Editing a minibinder against a bacterial DUF3842 family protein

The binder covers a patch of the target, a bacterial DUF3842 family protein, where a helix lies beside an exposed strand edge. The helix presents mostly small or nonpolar side chains, with an arginine near its end, while the strand offers backbone hydrogen bonds. The structures and binding effects described here are computed, so experiments could tell a different story.

Target sequence: MAKQPLIAVIDGKGGGLGRAVIEALNRGELEGEIIALGTNAVATANMLRGGAKDGASGENAVCHMCRQAKVIVGPIGILTADAMMGEITPRMAQAVALAPGEKVLLPLQRCGITVAGVQDLPLKELLGQLPGLVRAALTEEE

Starting binder, 69 residues: SMFDPENGILGARWDEEQDDPFFDFSGFSDAEKRQAIADLRRMMAENPDDPEIQDIIQTLIDQIRAQMN

The predicted pose of the binder on its target:
């Protein structure tokens, strides 16, 4: 059987945003397998409850698995060393940034990051855009 | 550490029978499991008004205890 491409959803803290991301992606019926990658076990468990069948927790899991993802989805803080009160280690941020997959990121204000030219949309609208963005990323030639 | 080996994954999966996530803690020492429970209790205390997080944390604590020697 041909393997589907991997979609990694990365989150920390309680995993609430990552769970919402997975729920939104599942509504899009994408041709990819979602894996939940938490900085901690609580985040991963919450994301699994959102509809991912597999997950992994911890710095090494994030660093290892993000290299295998065709698309990486999560808050923009996953690119930022010491984000999420230190749960995003410098090693994690570097691995995510250097990973070959496309990053589809939510530009959330609480990360201390402002992206010029980006409209400040409600989370519900941002989540609604994700299936289309991920589908486009899944079909992109490498 | 066994929790974060450079070439390994601390895996989790959806357990169809339990209708809940499952984590394999069998590679952890009893000391590491006790520390994990303590950390989970701290996280539980930091989220007193979130019943979903409370339930998840209790599930993880129960799984760790079930896997202790």
């Amino acid at each position: 059987m041909a393997k589907q491409p991997l979609i990694a959803v990365i989150d920390g803290k309680g995993g609430g945003l990552g769970r919402a991301v997975i729920e939104a992606l599942n509504r899009g019926e994408l041709e990819g397998e979602i894996i939940a990658l938490g900085t901690n076990a609580v985040a991963t468990a919450n994301m699994l409850r959102g509809g991912a069948k597999d997950g992994a927790s911890g710095e090494n899991a994030v660093c290892h698995m993000c290299r295998q993802a065709k698309v990486i989805v999560g808050p923009i803080g996953i690119l930022t060393a010491d984000a999420m009160m230190g749960e995003i280690t410098p090693r994690m941020a570097q691995a995510v940034a250097l990973a070959p997959g496309e990053k589809v990121l939510l530009p959330l204000q609480r990360c201390g990051i402002t992206v010029a030219g980006v409209q400040d949309l409600p989370l519900k609208e941002l989540l609604g855009q994700l299936p289309g963005l991920v589908r486009a990323a899944l079909t992109e030639e490498e | 550490s066994m929790f974060d080996p450079e070439n390994g994954i601390l895996g989790a999966r959806w357990d169809e029978e339990q209708d809940d996530p499952f984590f394999d803690f069998s590679g952890f020492s009893d000391a590491e499991k006790r520390q994990a429970i303590a950390d989970l209790r701290r996280m539980m205390a930091e989220n007193p008004d979130d019943p979903e997080i409370q339930d998840i944390i209790q599930t993880l604590i129960d799984q760790i205890r079930a896997q202790m020697n």

At the start, the binder's first strand pairs with target Lys53, Gly55 and Ser57. Its second strand and its helices rest against the target helix from Ala41 to Arg49, and acidic binder side chains reach target Arg19 and Arg49. Each design is made from the reference, the best design so far, and compared with it.

1. Changing binder aspartate 20 to glutamate is expected to give a much stronger binder. Asp20, on the second strand, forms a salt bridge with target Arg49, whereas the longer Glu20 has no steady partner on the target. Elsewhere, binder Ile9, Leu10 and Ala12 gain packing on target Ala61, Ser57 and Gly55, respectively. The benefit may therefore come from better seating along the strand edge. This design becomes the reference.

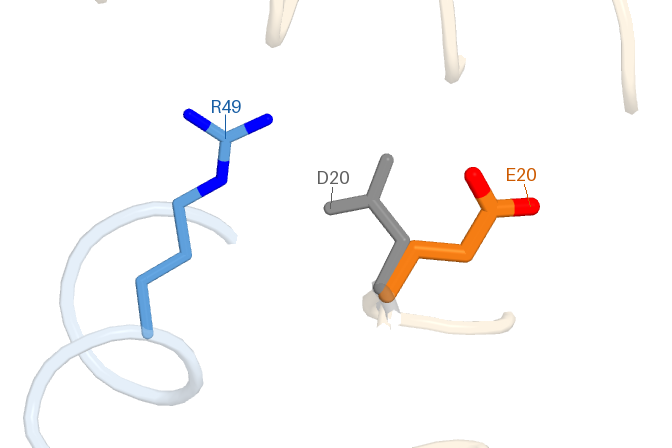
Aspartate 20 to glutamate near target Arg49, with the old side chain gray, the new one orange and target residues blue. In every panel, a dashed line is a polar contact in that particular model; the text goes by what most predictions agree on, which may be fewer bonds.

2. With aspartate 4 to valine and glycine 8 to lysine, both in the binder's opening loop, the design comes out ahead in the prediction. Asp4 sits near the like charge of target Glu59, while Val4 packs on target Ser57 and Gly58. Lys8 only grazes target Ser57 and Asn60, giving up the backbone hydrogen bond from Gly8 to Asn60, and binder Ile9 and Ala12 lose some packing. Trading repulsion for nonpolar contact plausibly helps, but neither edit is tested alone. Both carry forward.

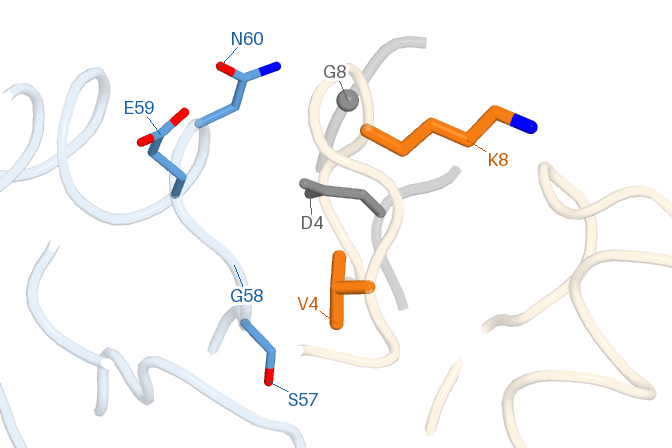
Aspartate 4 to valine and glycine 8 to lysine, with target Ser57, Gly58, Glu59 and Asn60.

3. Pairing glutamate 6 to methionine with leucine 40 to glutamate is predicted to be very damaging. In the binder's loop, Met6 removes another negative charge near target Glu59 but makes only glancing contacts. On its first helix, Leu40 brushes target Val42, and Glu40 brushes Ala41 and Val42. A charge beside these nonpolar residues may be costly, or the binder may need leucine for its own packing, though the two edits cannot be separated. Neither is kept.

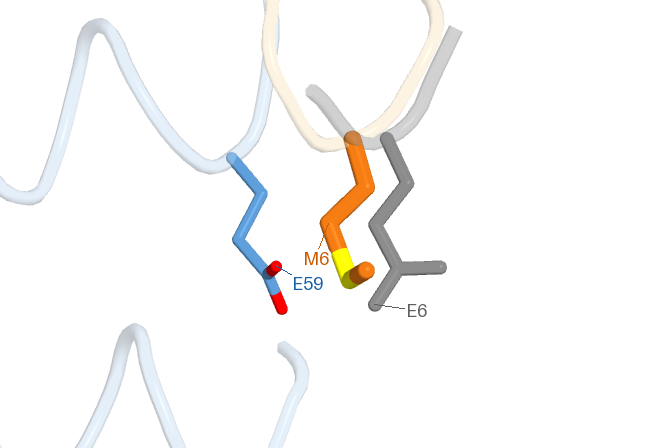
Glutamate 6 to methionine beside target Glu59.

4. Threonine 59 to glutamate, on the binder's second helix, is predicted to be tolerated, with no clear gain. Thr59 hardly reaches target Arg49. The glutamate forms a salt bridge with it, but binder Asp55 loses its own, so one acidic partner seems simply to replace another. The reference stays.

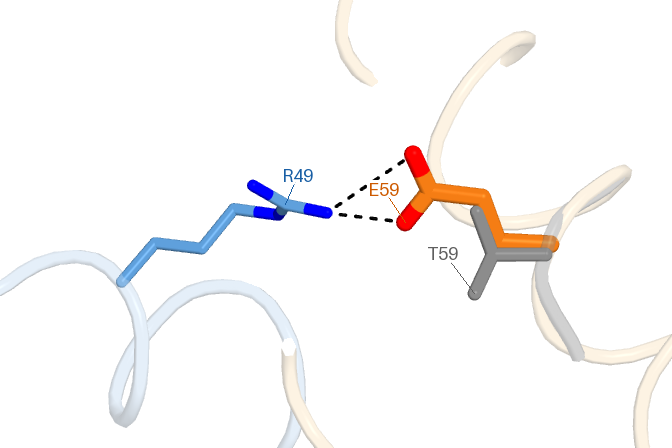
Threonine 59 to glutamate beside target Arg49.

5. The design with arginine 13 to asparagine and leucine 60 to isoleucine comes out about level in the prediction. On the binder's first strand, either residue at position 13 only skims target Leu48, Lys53 and Asp54. On its second helix, Ile60 packs on target Ala41 and Val42 as Leu60 does. These preserved contacts fit the neutral result, and the edits are dropped.

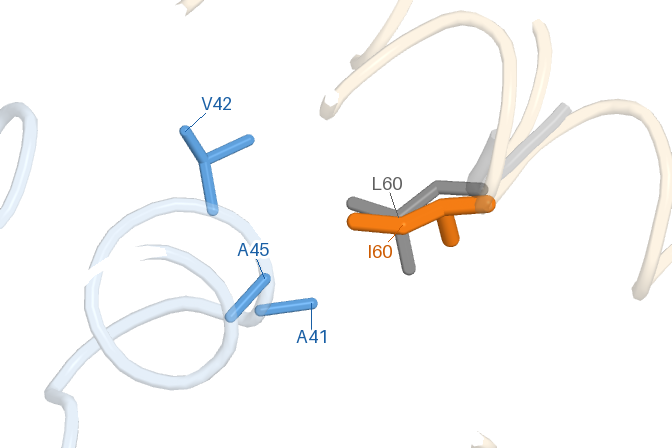
Leucine 60 to isoleucine, with target Ala41, Val42 and Ala45.

6. Leucine 10 to valine together with leucine 40 to alanine is expected to make a far weaker binder. Val10 keeps the binder's strand hydrogen bond to target Ser57 but loses the packing that leucine makes there. Ala40 loses even the light contact with target Val42. Shortening either side chain could leave a gap, and the cost cannot be assigned to one. Both leucines remain.

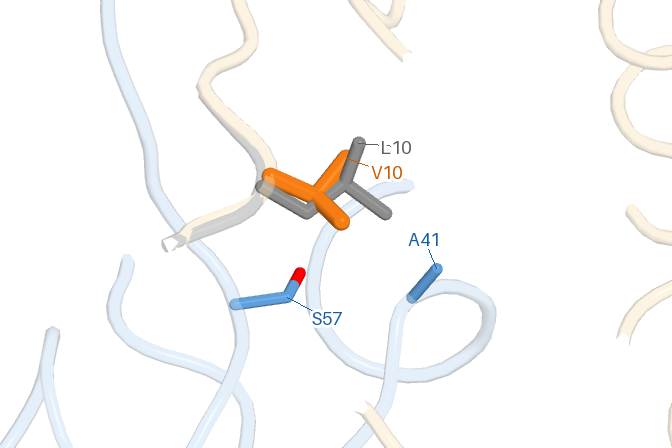
Leucine 10 to valine, with target Ala41 and Ser57.

7. With leucine 10 to phenylalanine, the design falls far behind in the prediction. Phe10 retains both the hydrogen bond and the packing with target Ser57 and also reaches target Ala41, but binder Val4 loses its packing on Ser57. The ring may crowd a space that leucine fits well, a reminder that an added contact can come at a neighbor's expense. The reference is unchanged.

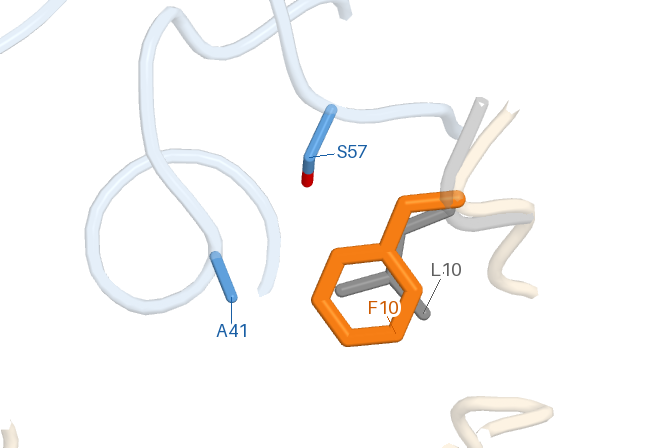
Leucine 10 to phenylalanine, with target Ala41 and Ser57.

8. Arginine 13 to isoleucine is predicted to be severely damaging, and the binder can no longer be placed reliably on the target. The faint contacts of Arg13 with target Leu48, Lys53 and Asp54 do not explain this. Since asparagine is tolerated in design 5, the position may need polarity more than positive charge. Arginine stays.

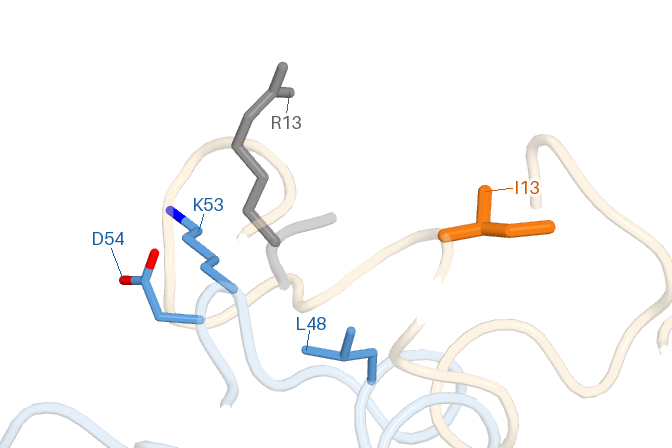
Arginine 13 to isoleucine, laid onto the earlier design's pose, with target Leu48, Lys53 and Asp54.

9. Phenylalanine 23 to tyrosine is expected to yield a much weaker binder. From the binder's second strand, Phe23 packs on target Ala41, Thr44 and Ala45. Tyr23 adds hydrogen bonding to the backbone of both alanines but no longer packs on Thr44. Accommodating the hydroxyl probably shifts the ring from a close nonpolar fit, at a cost the hydrogen bonding does not repay. The edit is discarded.

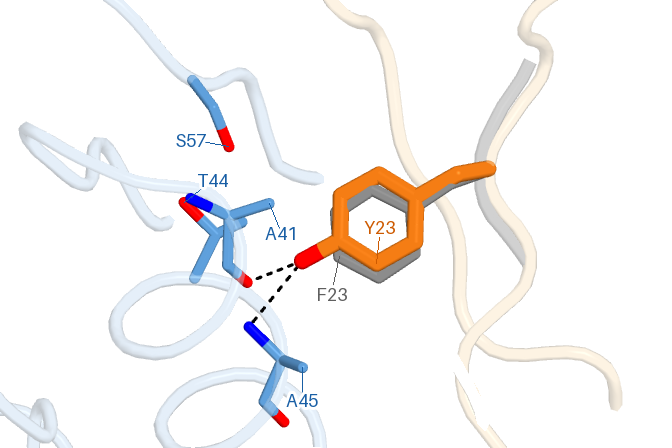
Phenylalanine 23 to tyrosine, with target Ala41, Thr44, Ala45 and Ser57.

10. Phenylalanine 23 to asparagine comes out far behind in the prediction, with no dependable bound arrangement. A small polar amide is unlikely to replace the binder's ring over target Ala41, Thr44 and Ala45. Together with the tyrosine result, this suggests the site needs both bulk and a nonpolar surface. Phe23 is retained.

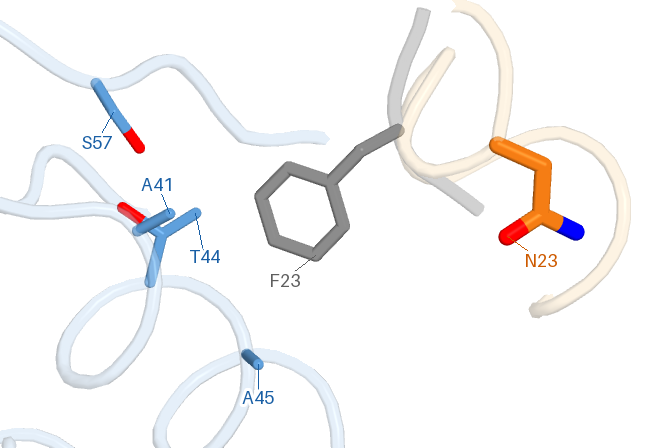
Phenylalanine 23 to asparagine, laid onto the earlier design's pose, with target Ala41, Thr44, Ala45 and Ser57.

11. Glycine 11 to proline, in the binder's first strand, is predicted to be advantageous. Both residues make only slight contact with target Gly55 and Ala56, so contacts do not account for the gain. Proline restricts backbone motion and may hold the strand in shape between Leu10 and Ala12, which both hydrogen bond to the target. This design becomes the reference.

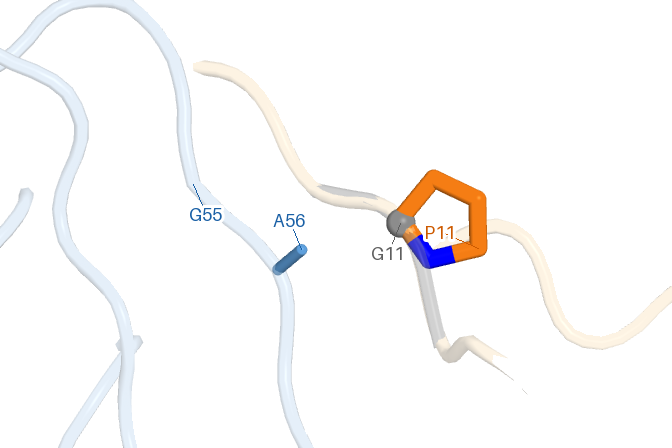
Glycine 11 to proline, with target Gly55 and Ala56.

12. For methionine 43 to tyrosine, on the binder's first helix, the predicted binding is essentially unchanged. Both side chains pack on target Val42, so the ring appears to do the same job as methionine. New hydrogen bonds from binder Ser1 to target Asn40 and from binder Asn7 to target Asn60 bring no clear benefit. Met43 stays.

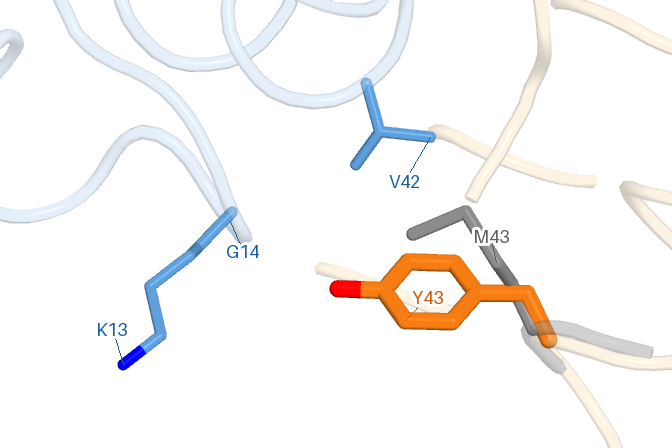
Methionine 43 to tyrosine, with target Lys13, Gly14 and Val42.

13. Phenylalanine 3 to glutamine is predicted to be tolerated without improvement. Neither residue holds a steady contact with the target from this spot in the binder's opening loop, which is probably why so different a side chain matters little. The edit is not adopted.

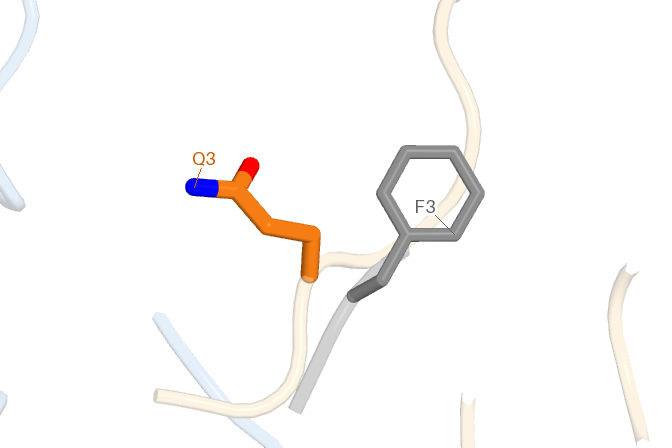
Phenylalanine 3 to glutamine, with no target residue close enough to be drawn.

14. Methionine 2 to proline leaves the design roughly even with the reference in the prediction. Binder Met2 packs on target Ala41, and Pro2 packs on neighboring Asn40 instead. The end of the chain seems able to exchange one small contact for another. Methionine is kept.

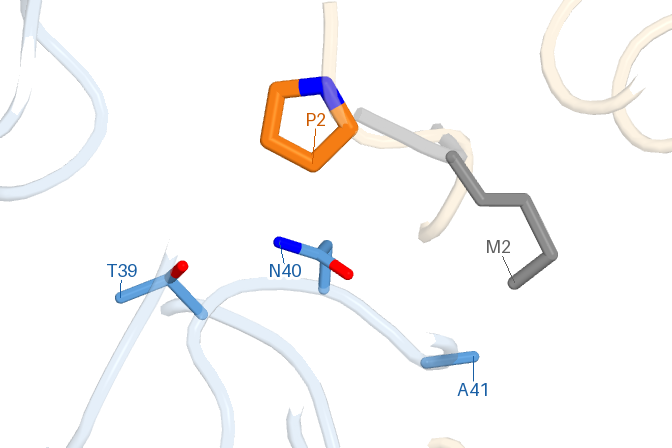
Methionine 2 to proline, with target Thr39, Asn40 and Ala41.

15. With serine 1 to leucine, the design is expected to be a weaker binder. Both residues pack on target Asn40 and Glu87, while the distant binder Ile56 loses its packing on target Ala45. A bulky nonpolar group may suit these polar neighbors poorly and disturb the seating, though the contacts leave the cause uncertain. Ser1 remains.

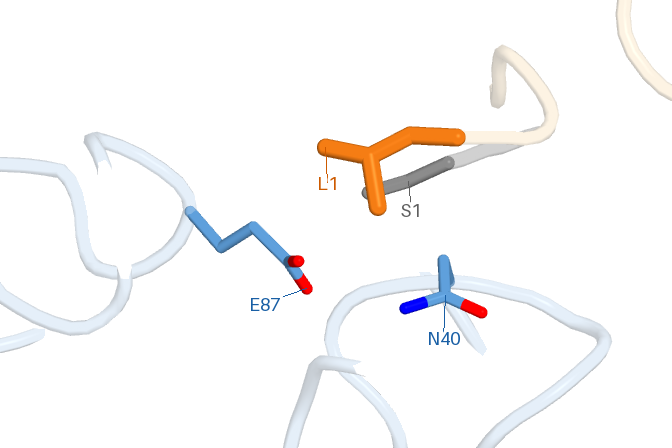
Serine 1 to leucine, with target Asn40 and Glu87.

16. Asparagine 7 to aspartate, in the binder's opening loop, is predicted to be neutral. Asn7 only grazes target Asn60, whereas Asp7 makes a backbone hydrogen bond to it. Nearby, binder Ser1 gains a hydrogen bond to the backbone of target Thr39, and binder Phe3 replaces Met2 against target Ala41. The loop seems to rearrange without net benefit, and the reference stands.

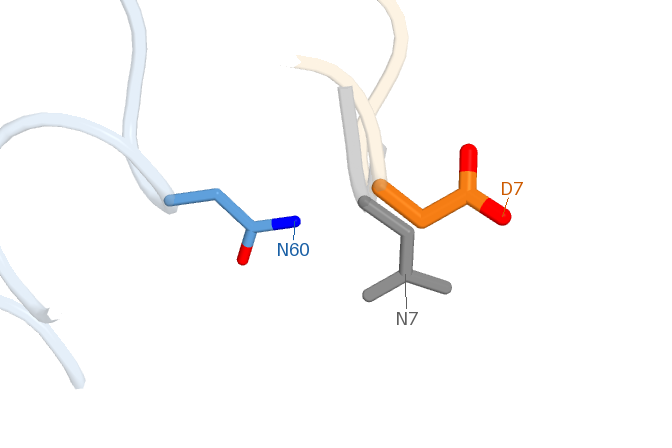
Asparagine 7 to aspartate beside target Asn60.

The best overall is design 11, which combines aspartate 20 to glutamate, aspartate 4 to valine, glycine 8 to lysine and glycine 11 to proline. It is expected to be a much stronger binder than the starting design, and its interface is modelled with confidence.

Final sequence: SMFVPENKILPARWDEEQDEPFFDFSGFSDAEKRQAIADLRRMMAENPDDPEIQDIIQTLIDQIRAQMN

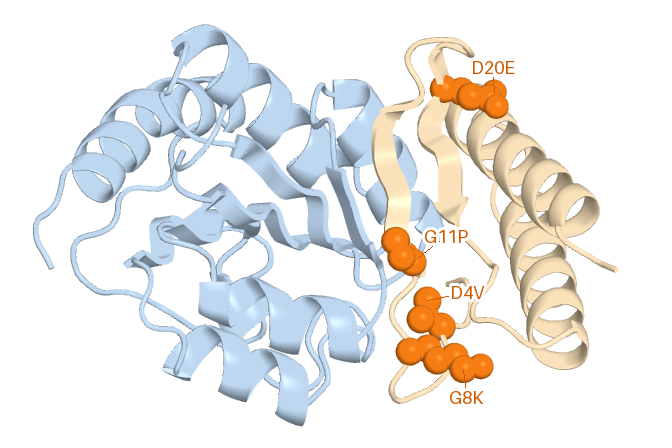
The whole final complex, with the target pale blue, the binder pale orange and the side chains that differ from the start as orange spheres.

Against this target, the predictions favor a binder that pairs with the strand edge and covers the adjoining helix with closely fitting nonpolar side chains. Binder Leu10, Ala12 and Trp14 make the backbone bonds to target Ser57, Gly55 and Lys53, with leucine preferred at 10, proline at 11 and a polar residue at 13. On the target helix, binder Phe23 covers Ala41, Thr44 and Ala45, Trp14 and Pro21 meet Leu48, and Met43, Ile53, Ile56 and Leu60 surround Val42.

Binder Glu52 and Asp55 supply acidic partners for target Arg49, with Glu52 also reaching Arg19, but another at 59 adds nothing, and position 20 does better as glutamate without that salt bridge. Binder Val4 and Lys8 are favored as a pair, while positions 2, 3 and 7 show some latitude. The predictions argue against polar groups at binder position 23, phenylalanine at 10, isoleucine at 13 and leucine at 1. They also suggest leaving Leu40 alone, although it is only ever changed alongside another edit.